# A helical minibinder against a bacterial antibiotic biosynthesis monooxygenase

A tryptophan, the only one in the chain, sits between a glutamate and a nearby aspartate on one helix of a bacterial antibiotic biosynthesis monooxygenase. It marks the site approached by this 93-residue minibinder. Every structure and binding effect described here is predicted by computation, not measured.

Target sequence: MTAIKDIAKYIRKNPDTEEARIMQSLCESLEQGRAFDLGSIYNMKDKAYNLSIAFIDEWRFDRHVKSRRLGKYLAEKPEDNAAS

Starting binder: SKLRALRRKLENFINQVIQDVKEEKKKRGGKIAAKLEKRIKSLQKNLSKAKKAKSEDELENTADEVEKVVEQIYGPGGAFLEFTLAFQLLLLS

Predicted complex (target, then binder):
Amino acid sequence: MTAIKDIAKYIRKNPDTEEARIMQSLCESLEQGRAFDLGSIYNMKDKAYNLSIAFIDEWRFDRHVKSRRLGKYLAEKPEDNAAS
Amino acid sequence: SKLRALRRKLENFINQVIQDVKEEKKKRGGKIAAKLEKRIKSLQKNLSKAKKAKSEDELENTADEVEKVVEQIYGPGGAFLEFTLAFQLLLLS
């Protein structure tokens, strides 16, 4: 489950809206590592705002735990390595 | 051309994950190595699907399956968001 897929769906269903343009810009900025004006999402309607916040949270979480995650995840999962 | 770009990005991602999991498998033994081998086989099946896909919808469905396998390997919010973002932007283009 990812907010980015819900954002993409929103953009496909609501083309040429200000919210779709802002969310497209957010996605492009994060993909390219460019600055993004967070003020632009603050005034969006609740649905678009909540999707944008969820995406930023997912993006931050993904980047934060990416390093050595494969080894760490396997070591910490009780069901998969209870004997180790 | 869009279909081709989508296929290439998905194939590249699948191959990257296969390579990473193979490297991790070399460091492990026993049940962990066997579990990682099952994940590699699942990724190889999806690589075949990506190569054979004839539509953007099929590639999107295959990408969804791959993301589930990646989540099983890396856990929730694994290292797939960068791929997912790029793939969805291509679909929107």
């Amino acid at each position: 489950m990812t907010a980015i897929k819900d954002i993409a769906k929103y953009i496909r269903k609501n083309p040429d809206t200000e919210e779709a343009r802002i969310m497209q810009s957010l996605c492009e900025s994060l993909e390219q590592g460019r600055a993004f004006d967070l003020g632009s999402i603050y005034n969006m309607k609740d649905k678009a705002y909540n999707l944008s916040i969820a995406f930023i949270d997912e993006w931050r979480f993904d980047r934060h735990v990416k390093s050595r995650r494969l080894g760490k995840y396997l070591a910490e999962k009780p069901e998969d390595n209870a004997a180790s | 051309s869009k279909l081709r770009a989508l296929r290439r990005k998905l194939e590249n991602f699948i191959n990257q994950v296969i390579q990473d999991v193979k490297e991790e498998k070399k460091k492990r033994g026993g049940k962990i190595a066997a579990k990682l081998e099952k994940r590699i086989k699942s990724l190889q099946k999806n690589l075949s699907k990506a190569k054979k896909a004839k539509s953007e919808d099929e590639l999107e469905n295959t990408a969804d399956e791959v993301e589930k396998v990646v989540e099983q390997i890396y856990g929730p919010g694994g290292a797939f968001l960068e791929f997912t973002l790029a793939f969805q932007l291509l679909l929107l283009s």

The binder's fourth helix lays L81, L85, L89 and L92 across the target, from W59 to I11. Acidic residues on its third helix pair with target K5 and R12, while its E24 and Y74 rest against target L70. Each step mutates the binder and is compared with the current lead, initially the starting design.

## Step 1: K35->N/D64->Q/P76->Q/E82->K

Binder K35, D64 and E82 form salt bridges with target D80, K5 and K66, respectively, and P76 grazes target R69 and Y73. The variant is a poorer predicted binder and is set aside. The model cannot place it reliably. Removing or reversing paired charges is a plausible cause, but no single mutation can be blamed.

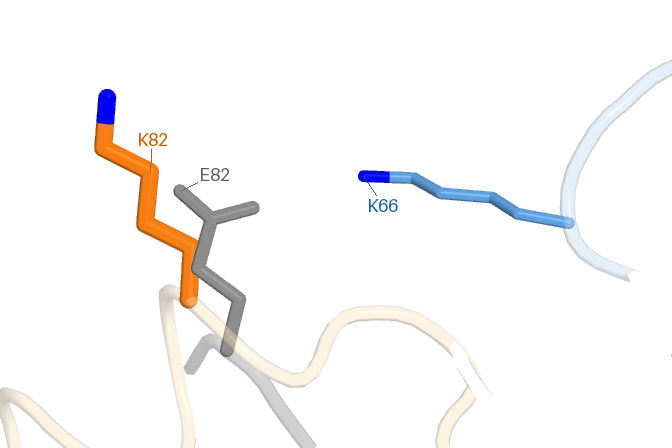
E82->K near target K66, overlaid on the earlier pose, with the old side chain gray, the new one orange and target residues blue. Only one of the repeated predictions is pictured each time, with dashes for its possible hydrogen bonds; some don't hold up in repeat predictions, and the text doesn't count them.

## Step 2: K35->R

Binder K35 pairs with target D80. Arginine is predicted to be harmless but no improvement, so lysine stays. R35 lies against target K77 and pairs with E79, apparently trading one acidic partner for an equivalent one.

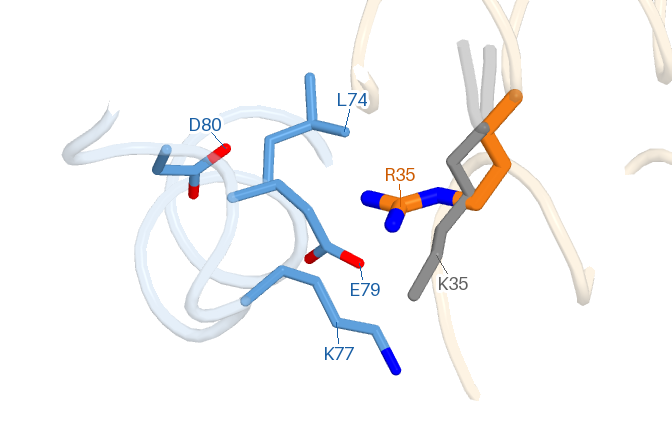
K35->R with target L74, K77, E79 and D80.

## Step 3: E67->G

E67, in the binder's third helix, makes a salt bridge with target K5. The mutation is a predicted loss and is dropped. No dependable pose emerges. Glycine removes the charge and favors helices poorly, and either effect could matter.

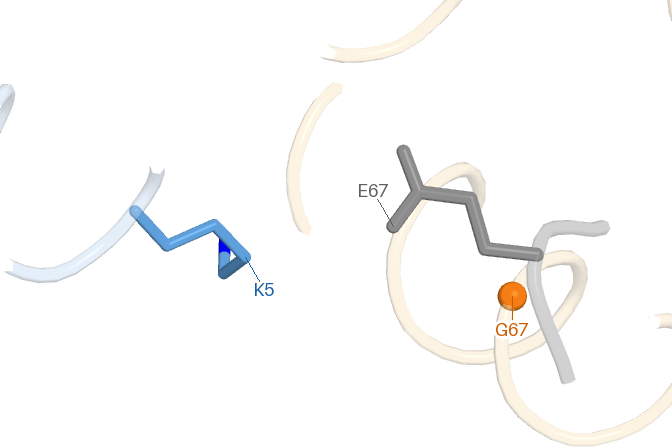
E67->G beside target K5.

## Step 4: L81->K/E82->G/L89->Y

Binder L81 contacts target F55, E58, W59 and D62, E82 pairs with target K66, and L89 sits on target C27, E28 and E31. These mutations are predicted to destabilize the complex, and the current lead stands. The binding mode becomes uncertain, perhaps because a charge and a bulky ring replace well-seated leucines while a salt bridge disappears.

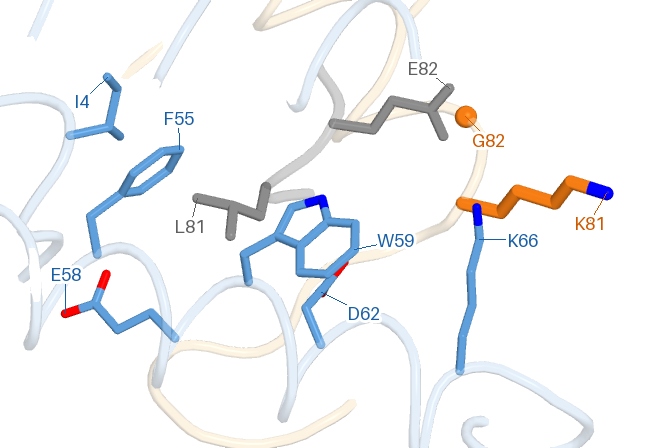
L81->K/E82->G overlaid on the earlier pose, with target F55, E58, W59, D62 and K66.

## Step 5: E24->S/G78->K/A79->V/L92->E

Binder E24 leans on target L70 and L74, and L92 on target A8 and I11. In the loop before the fourth helix, G78 and A79 brush target R69 and D62, respectively. By the model, this variant is less likely to bind, and it is discarded. Its placement is unresolved. A carboxylate facing nonpolar residues is one possible cause, and a stiffer loop is another.

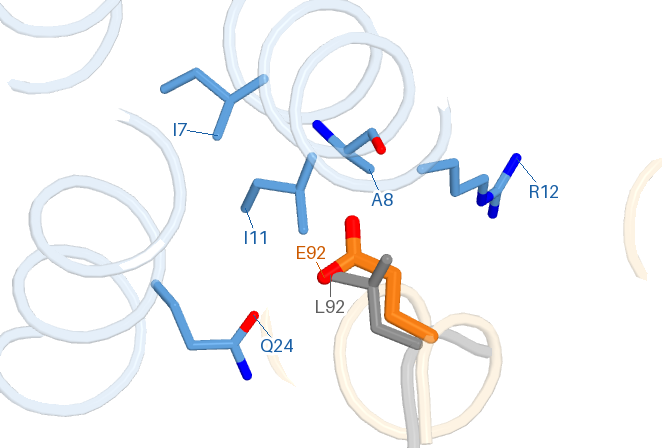
L92->E overlaid on the earlier pose, with target I7, A8, I11, R12 and Q24.

## Step 6: D64->P/Q72->F/A79->P/F80->L

Binder D64 pairs with target K5, Q72 just reaches target Y73, and A79 and F80 skim target D62. Predicted binding is essentially unchanged, and the current lead is retained. P64 gives up the salt bridge, while binder L80, L81 and T84 pick up target M1. L81 leaves target F55 and Q88 leaves target I4. Gains and losses may cancel, or the D64 bridge may be dispensable.

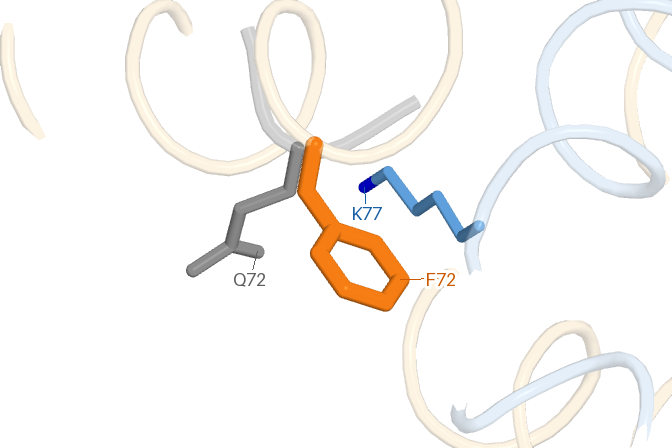
Q72->F near target K77.

## Step 7: I73->R/G75->S/A79->L/L91->S

These binder residues make only glancing contacts with the target: I73 with L70 and Y73, G75 with Y73, A79 with D62, and L91 with R12. The set is predicted to be harmful and is not kept. The model settles on no clear complex. Such light contacts explain little, so the mutations may be disturbing the binder's own shape.

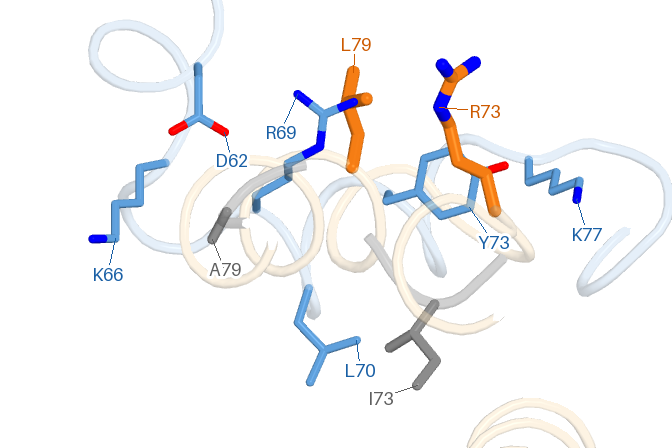
I73->R/A79->L overlaid on the earlier pose, with target D62, K66, R69, L70, Y73 and K77.

## Step 8: D20->P/Q72->K/L81->I

Binder D20 and Q72 lie at the fringe, by target L70 and Y73, whereas L81 sits against target F55, E58, W59 and D62. The result is a better predicted binder and becomes the current lead. I81 keeps these neighbors except F55, and its backbone now hydrogen-bonds to target D62. P20 stays peripheral and K72 has no persistent partner. The branched isoleucine may seat the helix end better, though the three mutations share the credit.

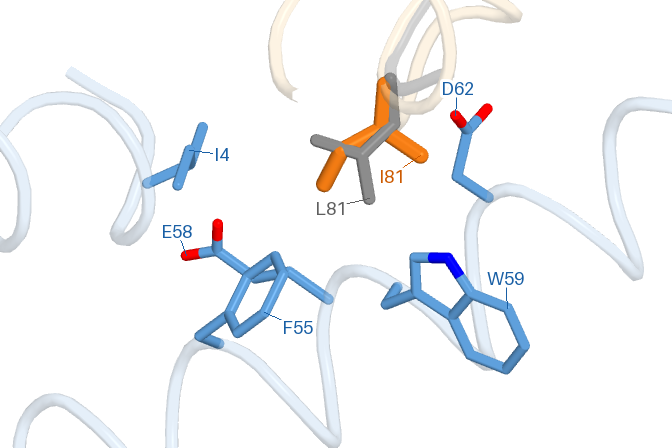
L81->I among target I4, F55, E58, W59 and D62.

## Step 9: V21->A/A79->G/T84->L/Q88->I

Binder V21 grazes target L70, and A79 grazes target D62 and K66. Polar T84 rests on target I4 and K5, and Q88 on target I4 and A8. Together the mutations give a predicted gain, and all are carried forward.

L84 and I88 now cover target I4 and K5, with I88 also reaching A8, although binder L85 loses I4 and L92 loses A8. The backbones of binder G79 and E82 gain hydrogen bonds to target D62. Nonpolar side chains should suit this patch, including the hydrocarbon stem of the lysine, and glycine may let the loop approach the aspartate. These contributions cannot be separated.

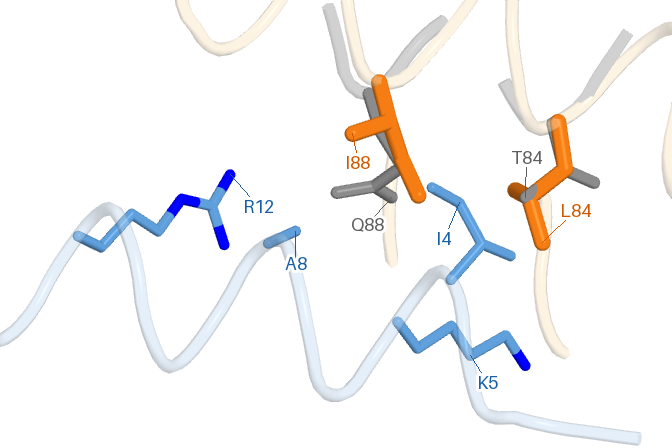
Q88->I/T84->L with target I4, K5, A8 and R12.

## Step 10: I73->L

Binder I73 now lies against target L70. Leucine makes a poorer predicted binder, so isoleucine remains. L73 still meets L70, but binder E24 loses target L74, suggesting that the different branching shifts neighboring helices.

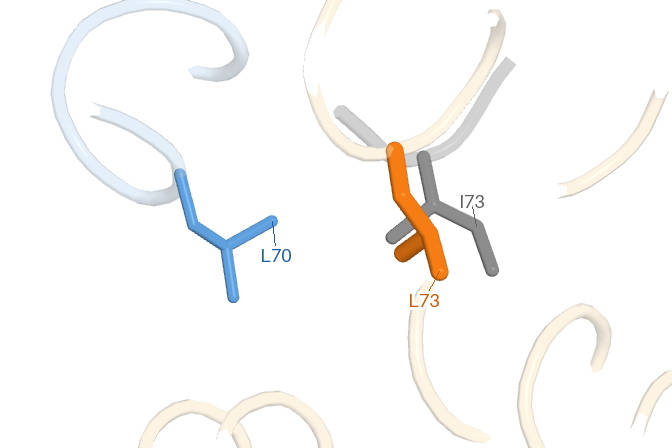
I73->L beside target L70.

## Step 11: A21->V/G77->V/F80->H/I81->R

Binder A21 lightly touches target L70, G77 skims target F61, D62 and V65, and F80 skims D62. I81 contacts target E58, W59 and D62, with a backbone hydrogen bond to the last. The predicted loss is large, and the variant is abandoned. No trustworthy pose is found. Although arginine might seem suited to the nearby acids, it may fit badly where isoleucine sat, and valine may strain the loop.

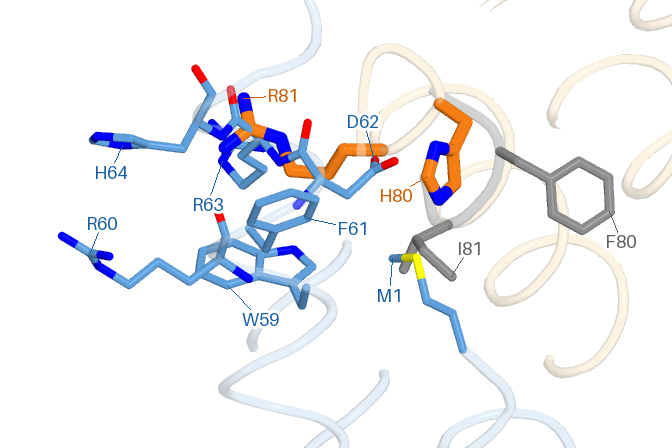
I81->R/F80->H overlaid on the earlier pose, with target M1, W59, F61, D62 and R63.

## Step 12: L91->Y

Binder L91 makes marginal contact with target R12. Tyrosine is predicted to be harmful and is not adopted. The ring stays just as marginal, and binder I88 loses target K5, so the added bulk may nudge the helix without gaining anything.

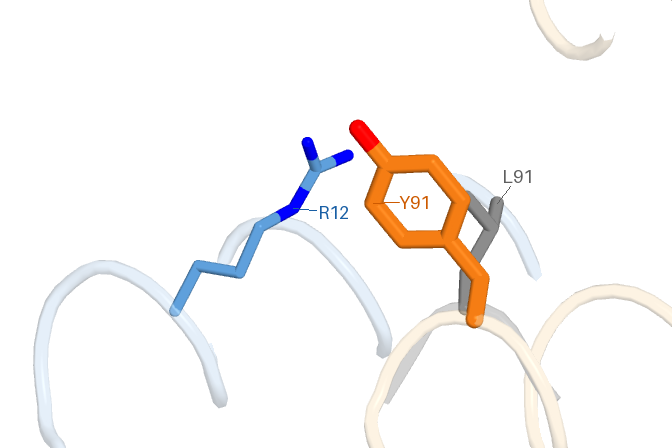
L91->Y near target R12.

## Step 13: L36->M

L36, on the binder's second helix, only brushes target L74 in the current lead. By the model, the methionine variant is less likely to bind, and leucine stays. M36 rests more fully on L74, but binder E24 and I73 both lose target L70. One closer contact seems to come at its neighbors' expense.

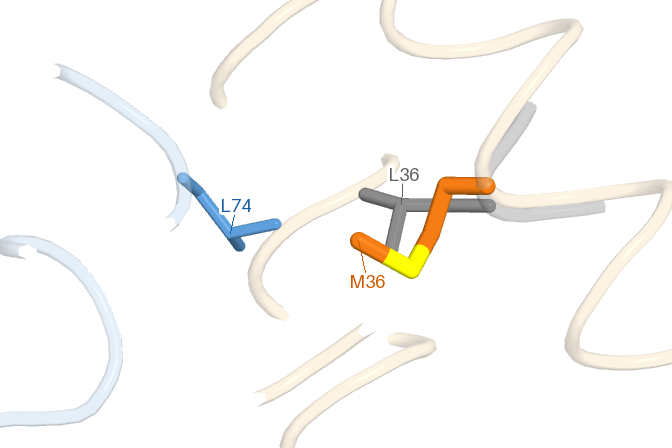
L36->M beside target L74.

## Step 14: I81->T

Binder I81 lies against target E58, W59 and D62 and hydrogen-bonds to D62 through its backbone. Threonine is predicted to destabilize the complex severely and is rejected. T81 still touches W59 and D62 but loses E58 and the hydrogen bond. Threonine is branched like isoleucine, so the position probably depends on nonpolar bulk as well as shape.

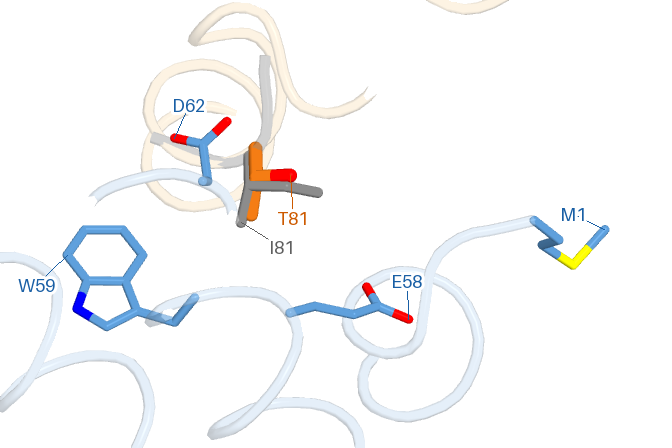
I81->T with target M1, E58, W59 and D62.

## Step 15: F80->L

F80, at the start of the binder's fourth helix, has only fleeting contact with target D62. Leucine is predicted to be helpful and joins the current lead. The backbones of binder L80 and G78 gain hydrogen bonds with D62. Binder E67 settles against target K5, while L84 loses K5 and I88 loses target A8.

An aspartate can cap the exposed amide groups at the start of a helix, and removing the ring may let target D62 do this more closely. The same mutation brought no net gain in step 6, where its companions and the surrounding sequence differed.

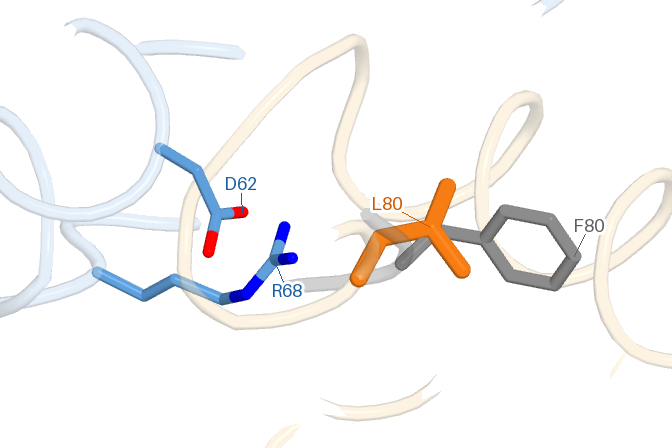
F80->L with target D62 and R68.

## Step 16: L89->W

Binder L89 sits on target C27, E28 and E31. Tryptophan yields a much poorer predicted binder and is dropped. W89 reaches target Q24 but leaves E31. Farther off, binder G78 loses its backbone-to-backbone bond with target D62, and binder K27 approaches the like-charged target R69. The ring is probably too large and displaces the binder, consistent with the tyrosine-containing variant of step 4.

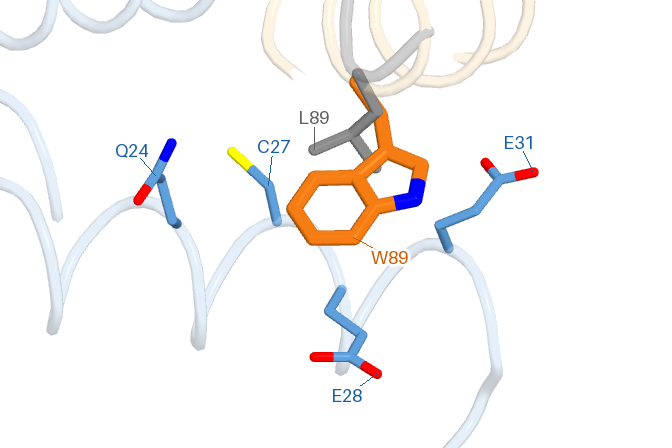
L89->W with target Q24, C27, E28 and E31.

## Step 17: A21->I/G78->R/I81->H/I88->F

Binder A21 grazes target L70, and the G78 backbone hydrogen-bonds to target D62 and R68. I81 contacts target T2, E58 and D62, bonding to D62 through its backbone, and I88 covers target I4 and K5. The model makes this variant far less likely to bind, and the current lead holds. Its position on the target is undetermined. Crowding the glycine loop and replacing aliphatic anchors with rings could each contribute.

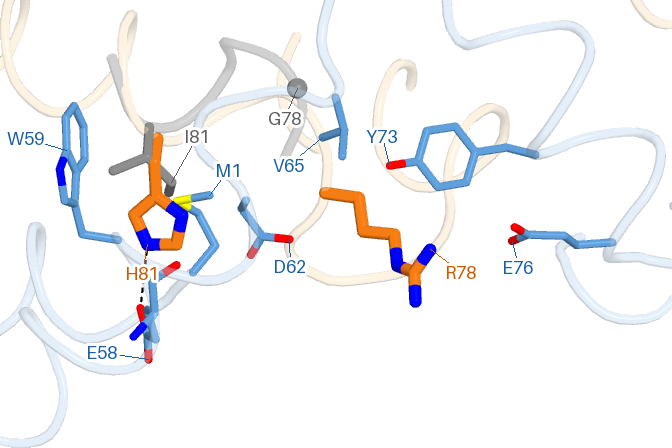
I81->H/G78->R overlaid on the earlier pose, with target E58, W59, D62, V65 and Y73.

## Step 18: N12->S/T62->I/L80->Y/E82->R

Binder N12 and T62 have no lasting target contact. The L80 and E82 backbones bond to target D62, although E82 also brings a like charge close to it. The combination is a predicted loss and is not retained.

R82 forms a salt bridge with D62 and contacts target W59, while Y80 keeps its backbone bond. The loop rearranges: binder G77 and G79 bond to the backbone of target R63, and P76 meets target Y73, but G78 loses its bonds to D62. Binder E67 also stops resting on target K5. The new charge pair may not repay the altered loop, though the ring at 80 or the remote mutations could be responsible.

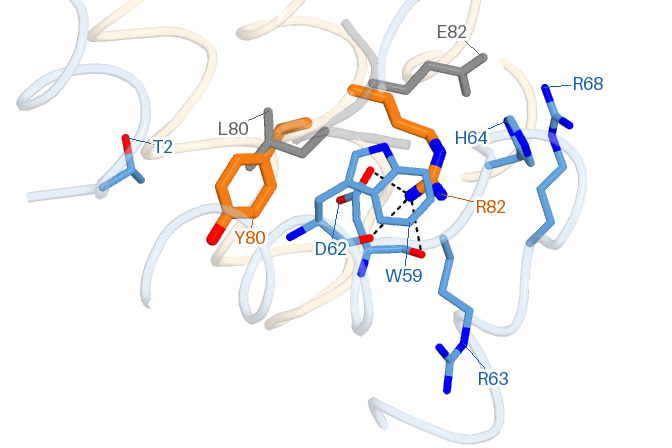
E82->R/L80->Y with target T2, W59, D62, R63 and R68.

## The resulting design

The best design is the one from step 15, carrying D20->P/V21->A/Q72->K/A79->G/F80->L/L81->I/T84->L/Q88->I. It is a far better predicted binder than the starting sequence, and its interface is modelled with confidence.

Final binder: SKLRALRRKLENFINQVIQPAKEEKKKRGGKIAAKLEKRIKSLQKNLSKAKKAKSEDELENTADEVEKVVEKIYGPGGGLIEFLLAFILLLLS

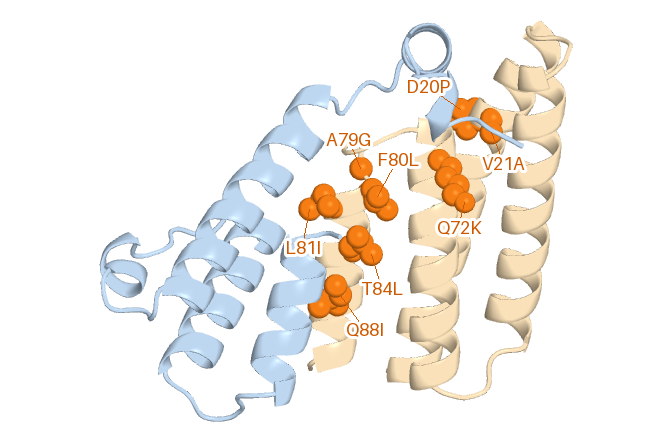
The whole final complex, with the target pale blue, the binder pale orange and side chains that differ from the start as orange spheres.

## What this target asks of a binder

The predictions favor a helix with an aliphatic face. Binder I81 sits by target T2, E58 and D62, while L84, L85 and I88 surround target I4. L85 and L89 cover the stretch from target C27 to E31, and L92 meets target R12. Threonine at 81 and tryptophan at 89 are the clearest substitutions to avoid.

They also favor presenting backbone to target D62, from binder positions 78 to 82, with glycines in the loop and leucine rather than a ring at 80. Acidic binder residues complement the basic edge of the site, E60 pairing with target R12, and D64 and E67 with target K5. Of these, E67 has the most direct support.

Around target L70 and L74, the model prefers binder I73 and L36 even to close substitutes. An added contact or salt bridge is not enough to improve predicted binding when the surrounding fit is disturbed.